# Fitting a helical minibinder to a fungal kinase domain protein

This site poses the problem of covering a largely nonpolar surface while finding partners for the polar groups scattered through it. The target, a fungal-type protein kinase domain-containing protein from Eurotiomycetidae, presents a helix rich in aliphatic and aromatic side chains, beside strands and a proline-rich loop.

Target sequence: MAINQMNGLTPVSFDVGECAEVIDAFKPDTAYFAVALPAGAGPNRAPGDVKPSWKWSTALATHPLLGIRNEYRQALSQVICYMRQHNSRHGFLLTNRELVVFRRVDDGGNLELVPPIPFTFGGTAEQPQMTVLLALWYLGMLAAQDGHGGWHM

Starting binder: SSDEDDEEDEEDLQKIDKKKERYQEKIDKLEEETGDEEKISKLRRKSLKSVEKDLRKLLKKVEKRIAKTGKLPSPQIENFLLLFRFLNN

Here is the predicted structure of the unmutated complex.
Amino acid sequence: MAINQMNGLTPVSFDVGECAEVIDAFKPDTAYFAVALPAGAGPNRAPGDVKPSWKWSTALATHPLLGIRNEYRQALSQVICYMRQHNSRHGFLLTNRELVVFRRVDDGGNLELVPPIPFTFGGTAEQPQMTVLLALWYLGMLAAQDGHGGWHM
Amino acid sequence: SSDEDDEEDEEDLQKIDKKKERYQEKIDKLEEETGDEEKISKLRRKSLKSVEKDLRKLLKKVEKRIAKTGKLPSPQIENFLLLFRFLNN
């Protein structure tokens, strides 16, 4: 199983969105980008946005007011737009309380979301921080994969 | 009890994270001492494979316990393992 499964992993780093190419002035908050390329020159391999939890959360999806449900959908649409621009398979939305990861399943606009990973700070937060940080590390490893099934749609 | 299962799952995940960090320390040292990109790339792949193997094992263990007892782990662990299963597929 393990012998011939791995293709080359491009070294990637995680930083502000401008470390990858900015397309049509749309600026993701964060980028996974190839370290060998000049800043701003390569694709964002997994675009991410960061929002305060009082402005956005997954709880807004079922809010009684339509305007609030629209705010929920608008943040998703923004990340999906970045993912389409860069032909990236994955993207994410991170708040101070949760991580939401997106995956595109085809070029026809179908998208999958997993239930959010809670991210809590404080005395009981060590485990939640570890899970979110490990998830972001794994996403970076997926963003490093160039071959079939890798970061590029 | 539920607290014991959650504590066990947290310990398993902590062991995985510590292994990941030990690989990262080796990679950092190799970068500083030699900068041998081929050895660094090989070590990154080894780290990924080792972590994935351990996460699959933890996922299987947790899934078996849920099937047997009906009891879910904490949301942080459950949703992380769902994410891993989703992305590793």

The structures and binding effects described here may be plausible, but all are computed and none is measured. The binder has 89 residues, so higher residue numbers always belong to the target. Each step is compared with the working design, the best so far.

## Around the target's Trp137 and Tyr138

Step 1 changes Leu87 to Ile, which is predicted to weaken binding greatly. Leu87, on the binder's third helix, rests against Tyr138 and Leu142, whereas the variant finds no reliable binding position. Isoleucine is just as hydrophobic but branches nearer the backbone, so shape probably matters here.

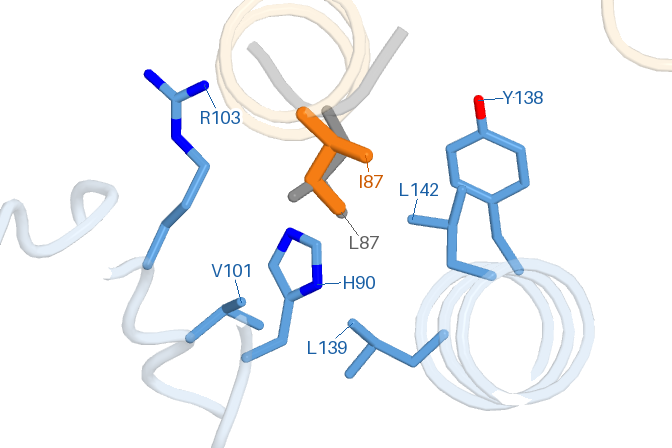
Leu87 to Ile near Tyr138 and Leu142, with the old side chain gray, the new one orange and target residues blue. Throughout, dashed lines are the polar contacts of just the one model drawn; a bond that most other predictions lack is treated as absent in the text.

In step 2, Glu52 to Met is predicted to impair binding severely. From the second helix, Glu52 lies against Tyr138 and hydrogen-bonds to it. Methionine cannot replace a carboxylate as an acceptor, which may be why no convincing complex forms.

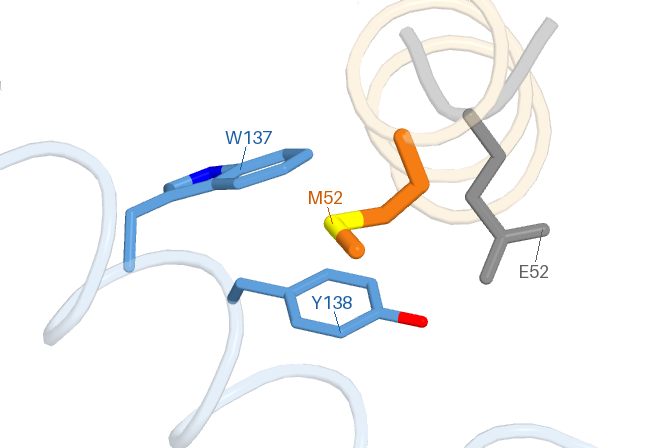
Glu52 to Met beside Trp137 and Tyr138, with the variant overlaid on the earlier design's pose.

Step 3, Lys20 to Asn, is predicted to weaken binding sharply. This first-helix lysine lies along Leu134 and Trp137, and with asparagine the binder's placement becomes uncertain. The shorter side chain may be unable to cover the same surface.

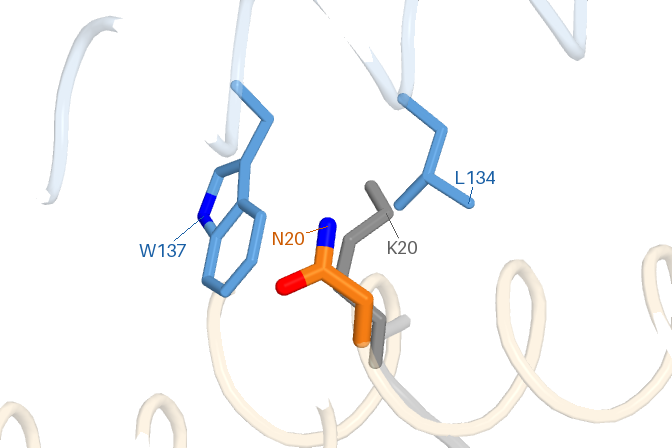
Lys20 to Asn beside Leu134 and Trp137.

## The second helix and the target's loops

Lys49 to Arg, in step 4, is predicted to leave binding essentially unchanged. Neither residue keeps steady contact with the target, and the charge is conserved. The binder's Arg45 loses contact with the target's Leu9 at no apparent cost, and Lys49 stays.

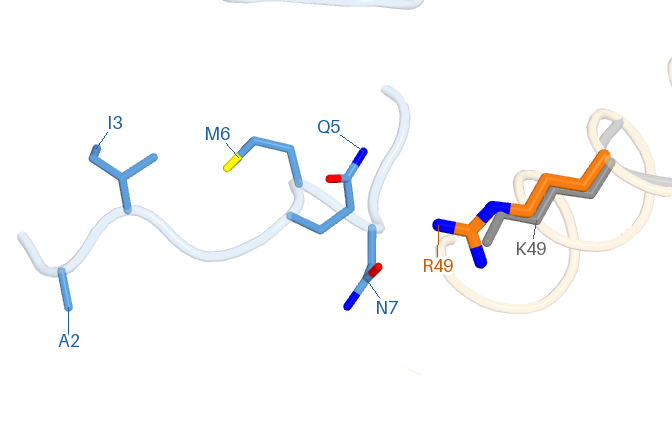
Lys49 to Arg, with the target's Ile3, Gln5, Met6 and Asn7.

Step 5 combines Arg45 to Glu, Asn79 to Met and Phe86 to Ile, and is predicted to impair binding heavily. Beforehand, Arg45 touches the target's Met6 and Leu9, Asn79 hydrogen-bonds to the Pro116 backbone, and Phe86 lies on Arg103, Glu112 and Val114. The variant has no dependable pose. Losing the Asn79 amide is a plausible cause, but it cannot be separated from the other changes.

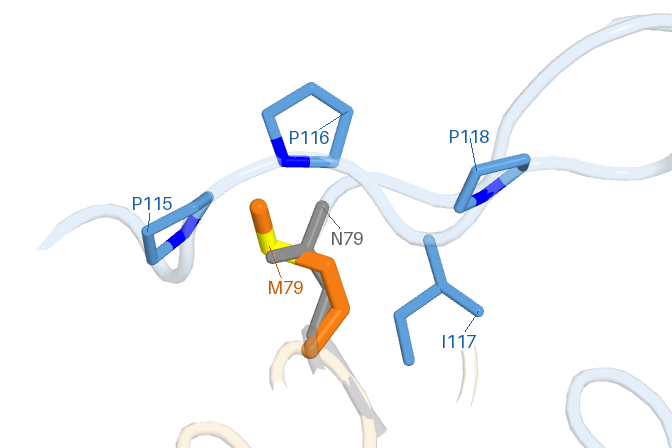
Asn79 to Met beside Pro115, Pro116, Ile117 and Pro118.

## The first helix against Met130 and Trp137

In step 6, Asp17 to Asn is predicted to strengthen binding, and it enters the working design. Both residues sit on Met130, while Asn79 loses packing against Pro116 and Ile117, so contacts alone do not explain the gain. A neutral amide may be easier than a carboxylate to shelter beside methionine.

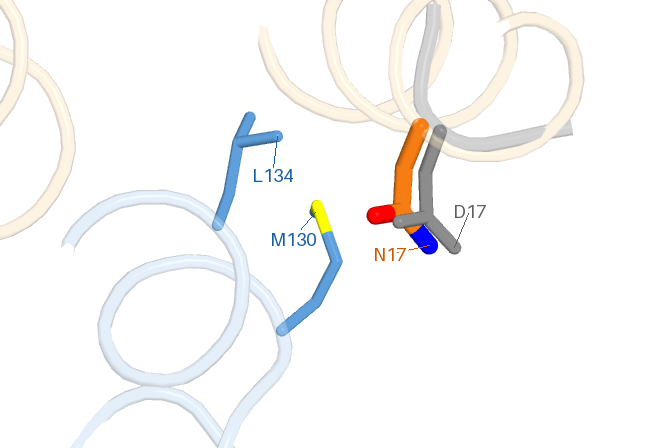
Asp17 to Asn near Met130 and Leu134.

Step 7 takes Lys20 to Met, and predicted binding weakens drastically. Lysine leans on Trp137 in the working design, but the variant cannot be placed with confidence. Since methionine is also long, reach seems insufficient; lysine's charge may contribute too.

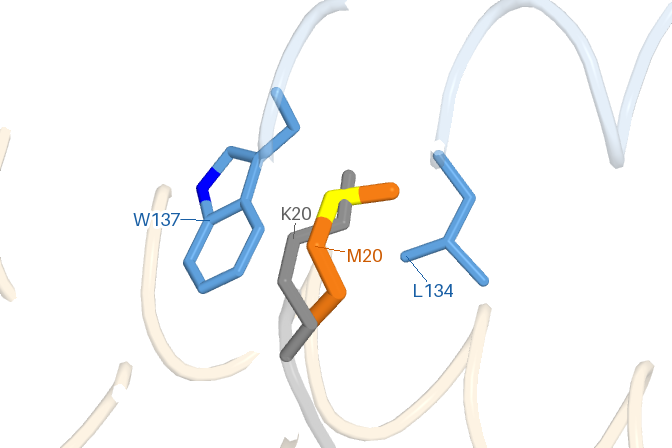
Lys20 to Met next to Leu134 and Trp137.

## The third helix across the strands

Step 8 joins Lys20 to Met with Gln76 to His and Phe86 to Trp, a set predicted to weaken binding. Met20 touches Leu133, Leu134 and Trp137, and His76 settles on Pro118, which glutamine only grazes. Trp86 adds a hydrogen bond to Glu112. However, Leu13 loses Leu134 and Leu87 loses Val101. The penalty is smaller than with Met20 alone, suggesting that the other substitutions partly compensate.

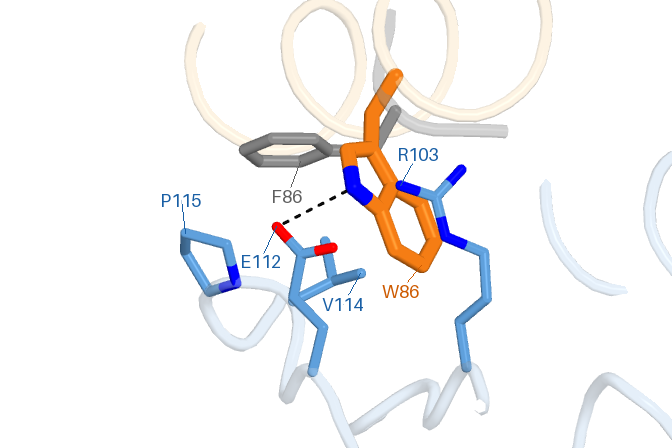
Phe86 to Trp among Arg103, Glu112, Val114 and Pro115.

Step 9 applies Leu87 to Ile to the Asn17 design, where it is again predicted to impair binding greatly. This time a pose is resolved: isoleucine keeps Tyr138 and Leu142 but misses Val101. Leucine's more distant branch may bridge the target's helix and strand better.

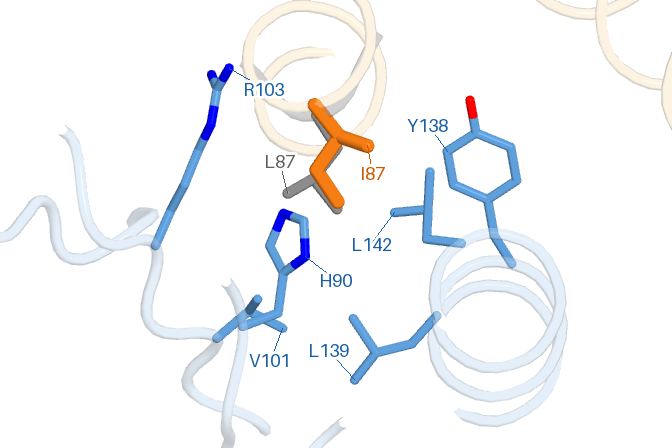
Leu87 to Ile among Val101, Tyr138 and Leu142.

Together, Arg45 to Ile, Phe84 to Leu and Phe86 to Gln are predicted to weaken binding substantially in step 10. Ile45 gains packing on the target's Met6 and Leu9, and Leu84 still meets Tyr138. Gln86 keeps Val114 and the bond from its own backbone to Arg103, but no longer packs against that arginine. Lost aromatic surface could matter, though no single substitution can be blamed.

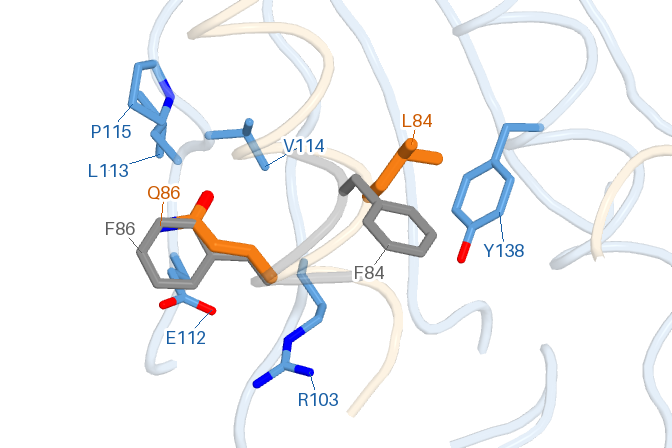
Phe86 to Gln and Phe84 to Leu, with Arg103, Val114 and Tyr138.

For step 11, Phe86 to Gly is predicted to have little effect on binding, and phenylalanine is retained. Glycine only brushes Arg103, giving up the backbone hydrogen bond and the packing on Arg103 and Val114. Those contacts apparently contribute little overall, so removal of this ring alone is unlikely to explain step 10.

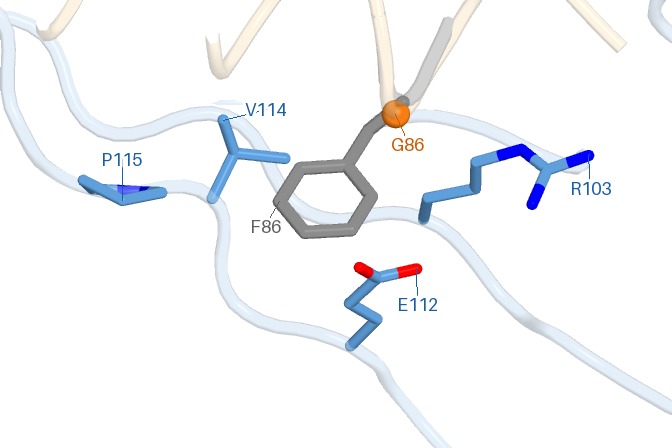
Phe86 to Gly near Arg103, Glu112 and Val114.

Step 12 brings together Glu10 to Ile, Gln76 to His and Phe86 to Trp, which are predicted to improve binding and are all carried forward. Ile10 lightly touches Pro128 and Met130, where glutamate has no steady contact. His76 packs against Pro118 and Pro128, and its backbone hydrogen-bonds to Thr131. Trp86 spreads over Val101, Phe102, Arg103, Glu112, Leu113 and Val114, keeping the backbone bond to Arg103.

Unlike phenylalanine, tryptophan has a ring NH, which suits its new hydrogen bond to Glu112. Credit belongs to the set, since step 8 shares His76 and Trp86 but differs at both positions 10 and 20.

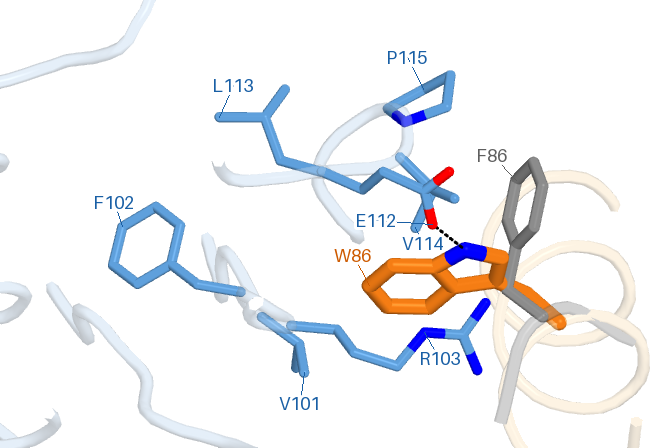
Phe86 to Trp against Val101, Phe102, Arg103, Glu112, Leu113 and Val114.

## The nonpolar center and its rim

In step 13, Asn17 to Val, Ser41 to Phe and Leu83 to Ile are predicted to impair binding severely. Asn17 normally touches Met130, Ser41 has no regular partner, and Leu83 lies on Val101 and Val114. The variant yields no trustworthy complex. Valine and isoleucine both branch near the backbone and may fit these helical sites poorly, though neither is tested alone.

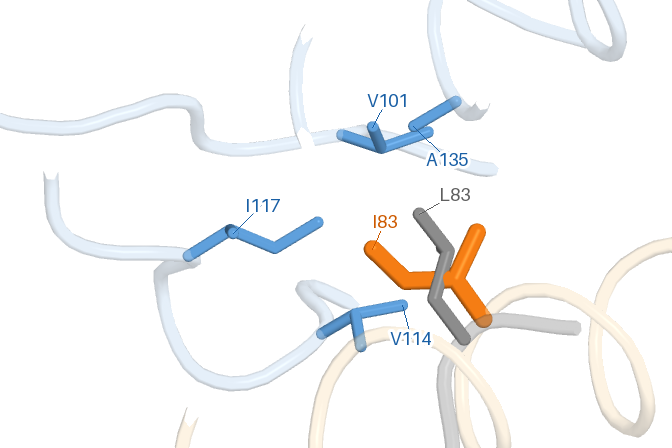
Leu83 to Ile among Val101, Val114, Ile117 and Ala135.

Step 14 makes His76 to Lys, Phe80 to Leu and Leu87 to Phe, and is predicted to weaken binding markedly. His76 loses the ring it offers to the prolines. Phe80, nestled among Ile117, Thr131, Leu134 and Ala135, shrinks, while Leu87 grows beside His90, Tyr138 and Leu142. A gap or crowding could each explain why the binder no longer docks convincingly.

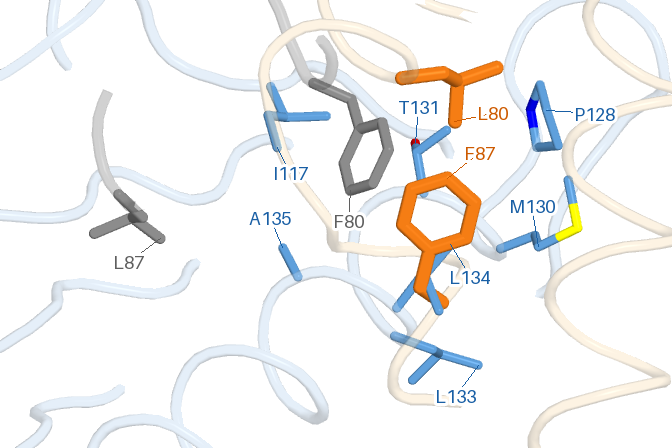
Leu87 to Phe and Phe80 to Leu, overlaid on the earlier design's pose, with Ile117, Thr131, Leu134 and Ala135.

Leu48 to Lys, His76 to Phe and Leu87 to Ile, in step 15, are predicted to impair binding greatly. Lysine puts charge where Leu48 covers Tyr138 and Met141, and phenylalanine removes histidine's polarity beside Pro118 and Pro128. No reliable pose emerges. Ile87 is already costly alone in earlier designs, so little can be inferred about the other two.

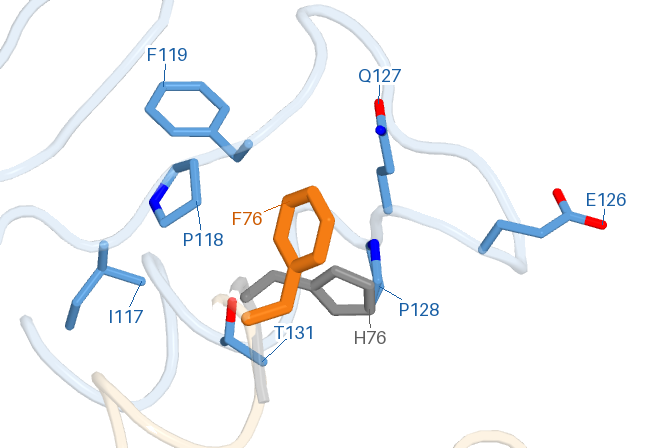
His76 to Phe near Pro118, Pro128 and Thr131.

Step 16 changes Lys20 to Arg, Leu48 to Val and Asn88 to Pro, and is predicted to weaken binding by a wide margin. Arg20 keeps Trp137, but the shorter Val48 holds only Met141, and Pro88 loses asparagine's hydrogen bond to Tyr138. The binder shifts, bringing Ile10 and Gln14 to Gly122 while Leu13 leaves Met130 and Glu52 leaves Tyr138. The loosened hold on that tyrosine probably outweighs the new contacts.

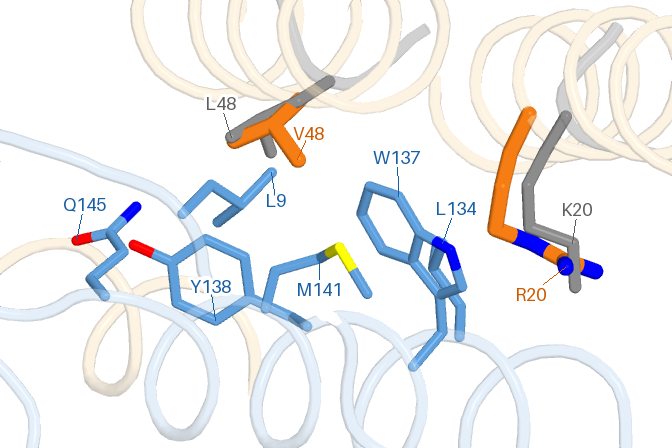
Leu48 to Val and Lys20 to Arg, with Trp137, Tyr138 and Met141.

## What the site favors

The best design is that of step 12, carrying Ile10, Asn17, His76 and Trp86. It has a confidently modelled interface and is predicted to bind far more strongly than the starting binder.

Final binder: SSDEDDEEDIEDLQKINKKKERYQEKIDKLEEETGDEEKISKLRRKSLKSVEKDLRKLLKKVEKRIAKTGKLPSPHIENFLLLFRWLNN

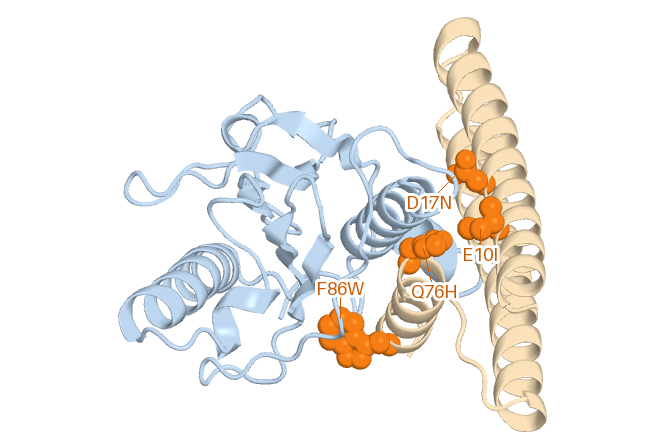
The final complex, with the target pale blue, the binder pale orange and side chains that differ from the start as orange spheres.

The predictions favor surrounding the target's Tyr138 with nonpolar packing from Leu48, Phe84 and Leu87 and hydrogen bonds from Glu52 and Asn88. They also favor lysine at position 20 against Trp137 and neutral asparagine at 17 against Met130. Single substitutions support the choices at 17, 20, 52 and 87 most directly.

Phe80 and Leu83 fill the nonpolar center and Asn79 bonds to the loop backbone, though these are tested only in combinations. Ile10, His76 and Trp86 are favored as a group, with the rings covering the prolines and the strand edge.

The changes to avoid, by these predictions, are isoleucine at 87, methionine at 52, asparagine or methionine at 20, and combinations that uncover Tyr138. Even on this nonpolar surface, shape and well-placed polar groups appear to count for more than added hydrophobicity alone.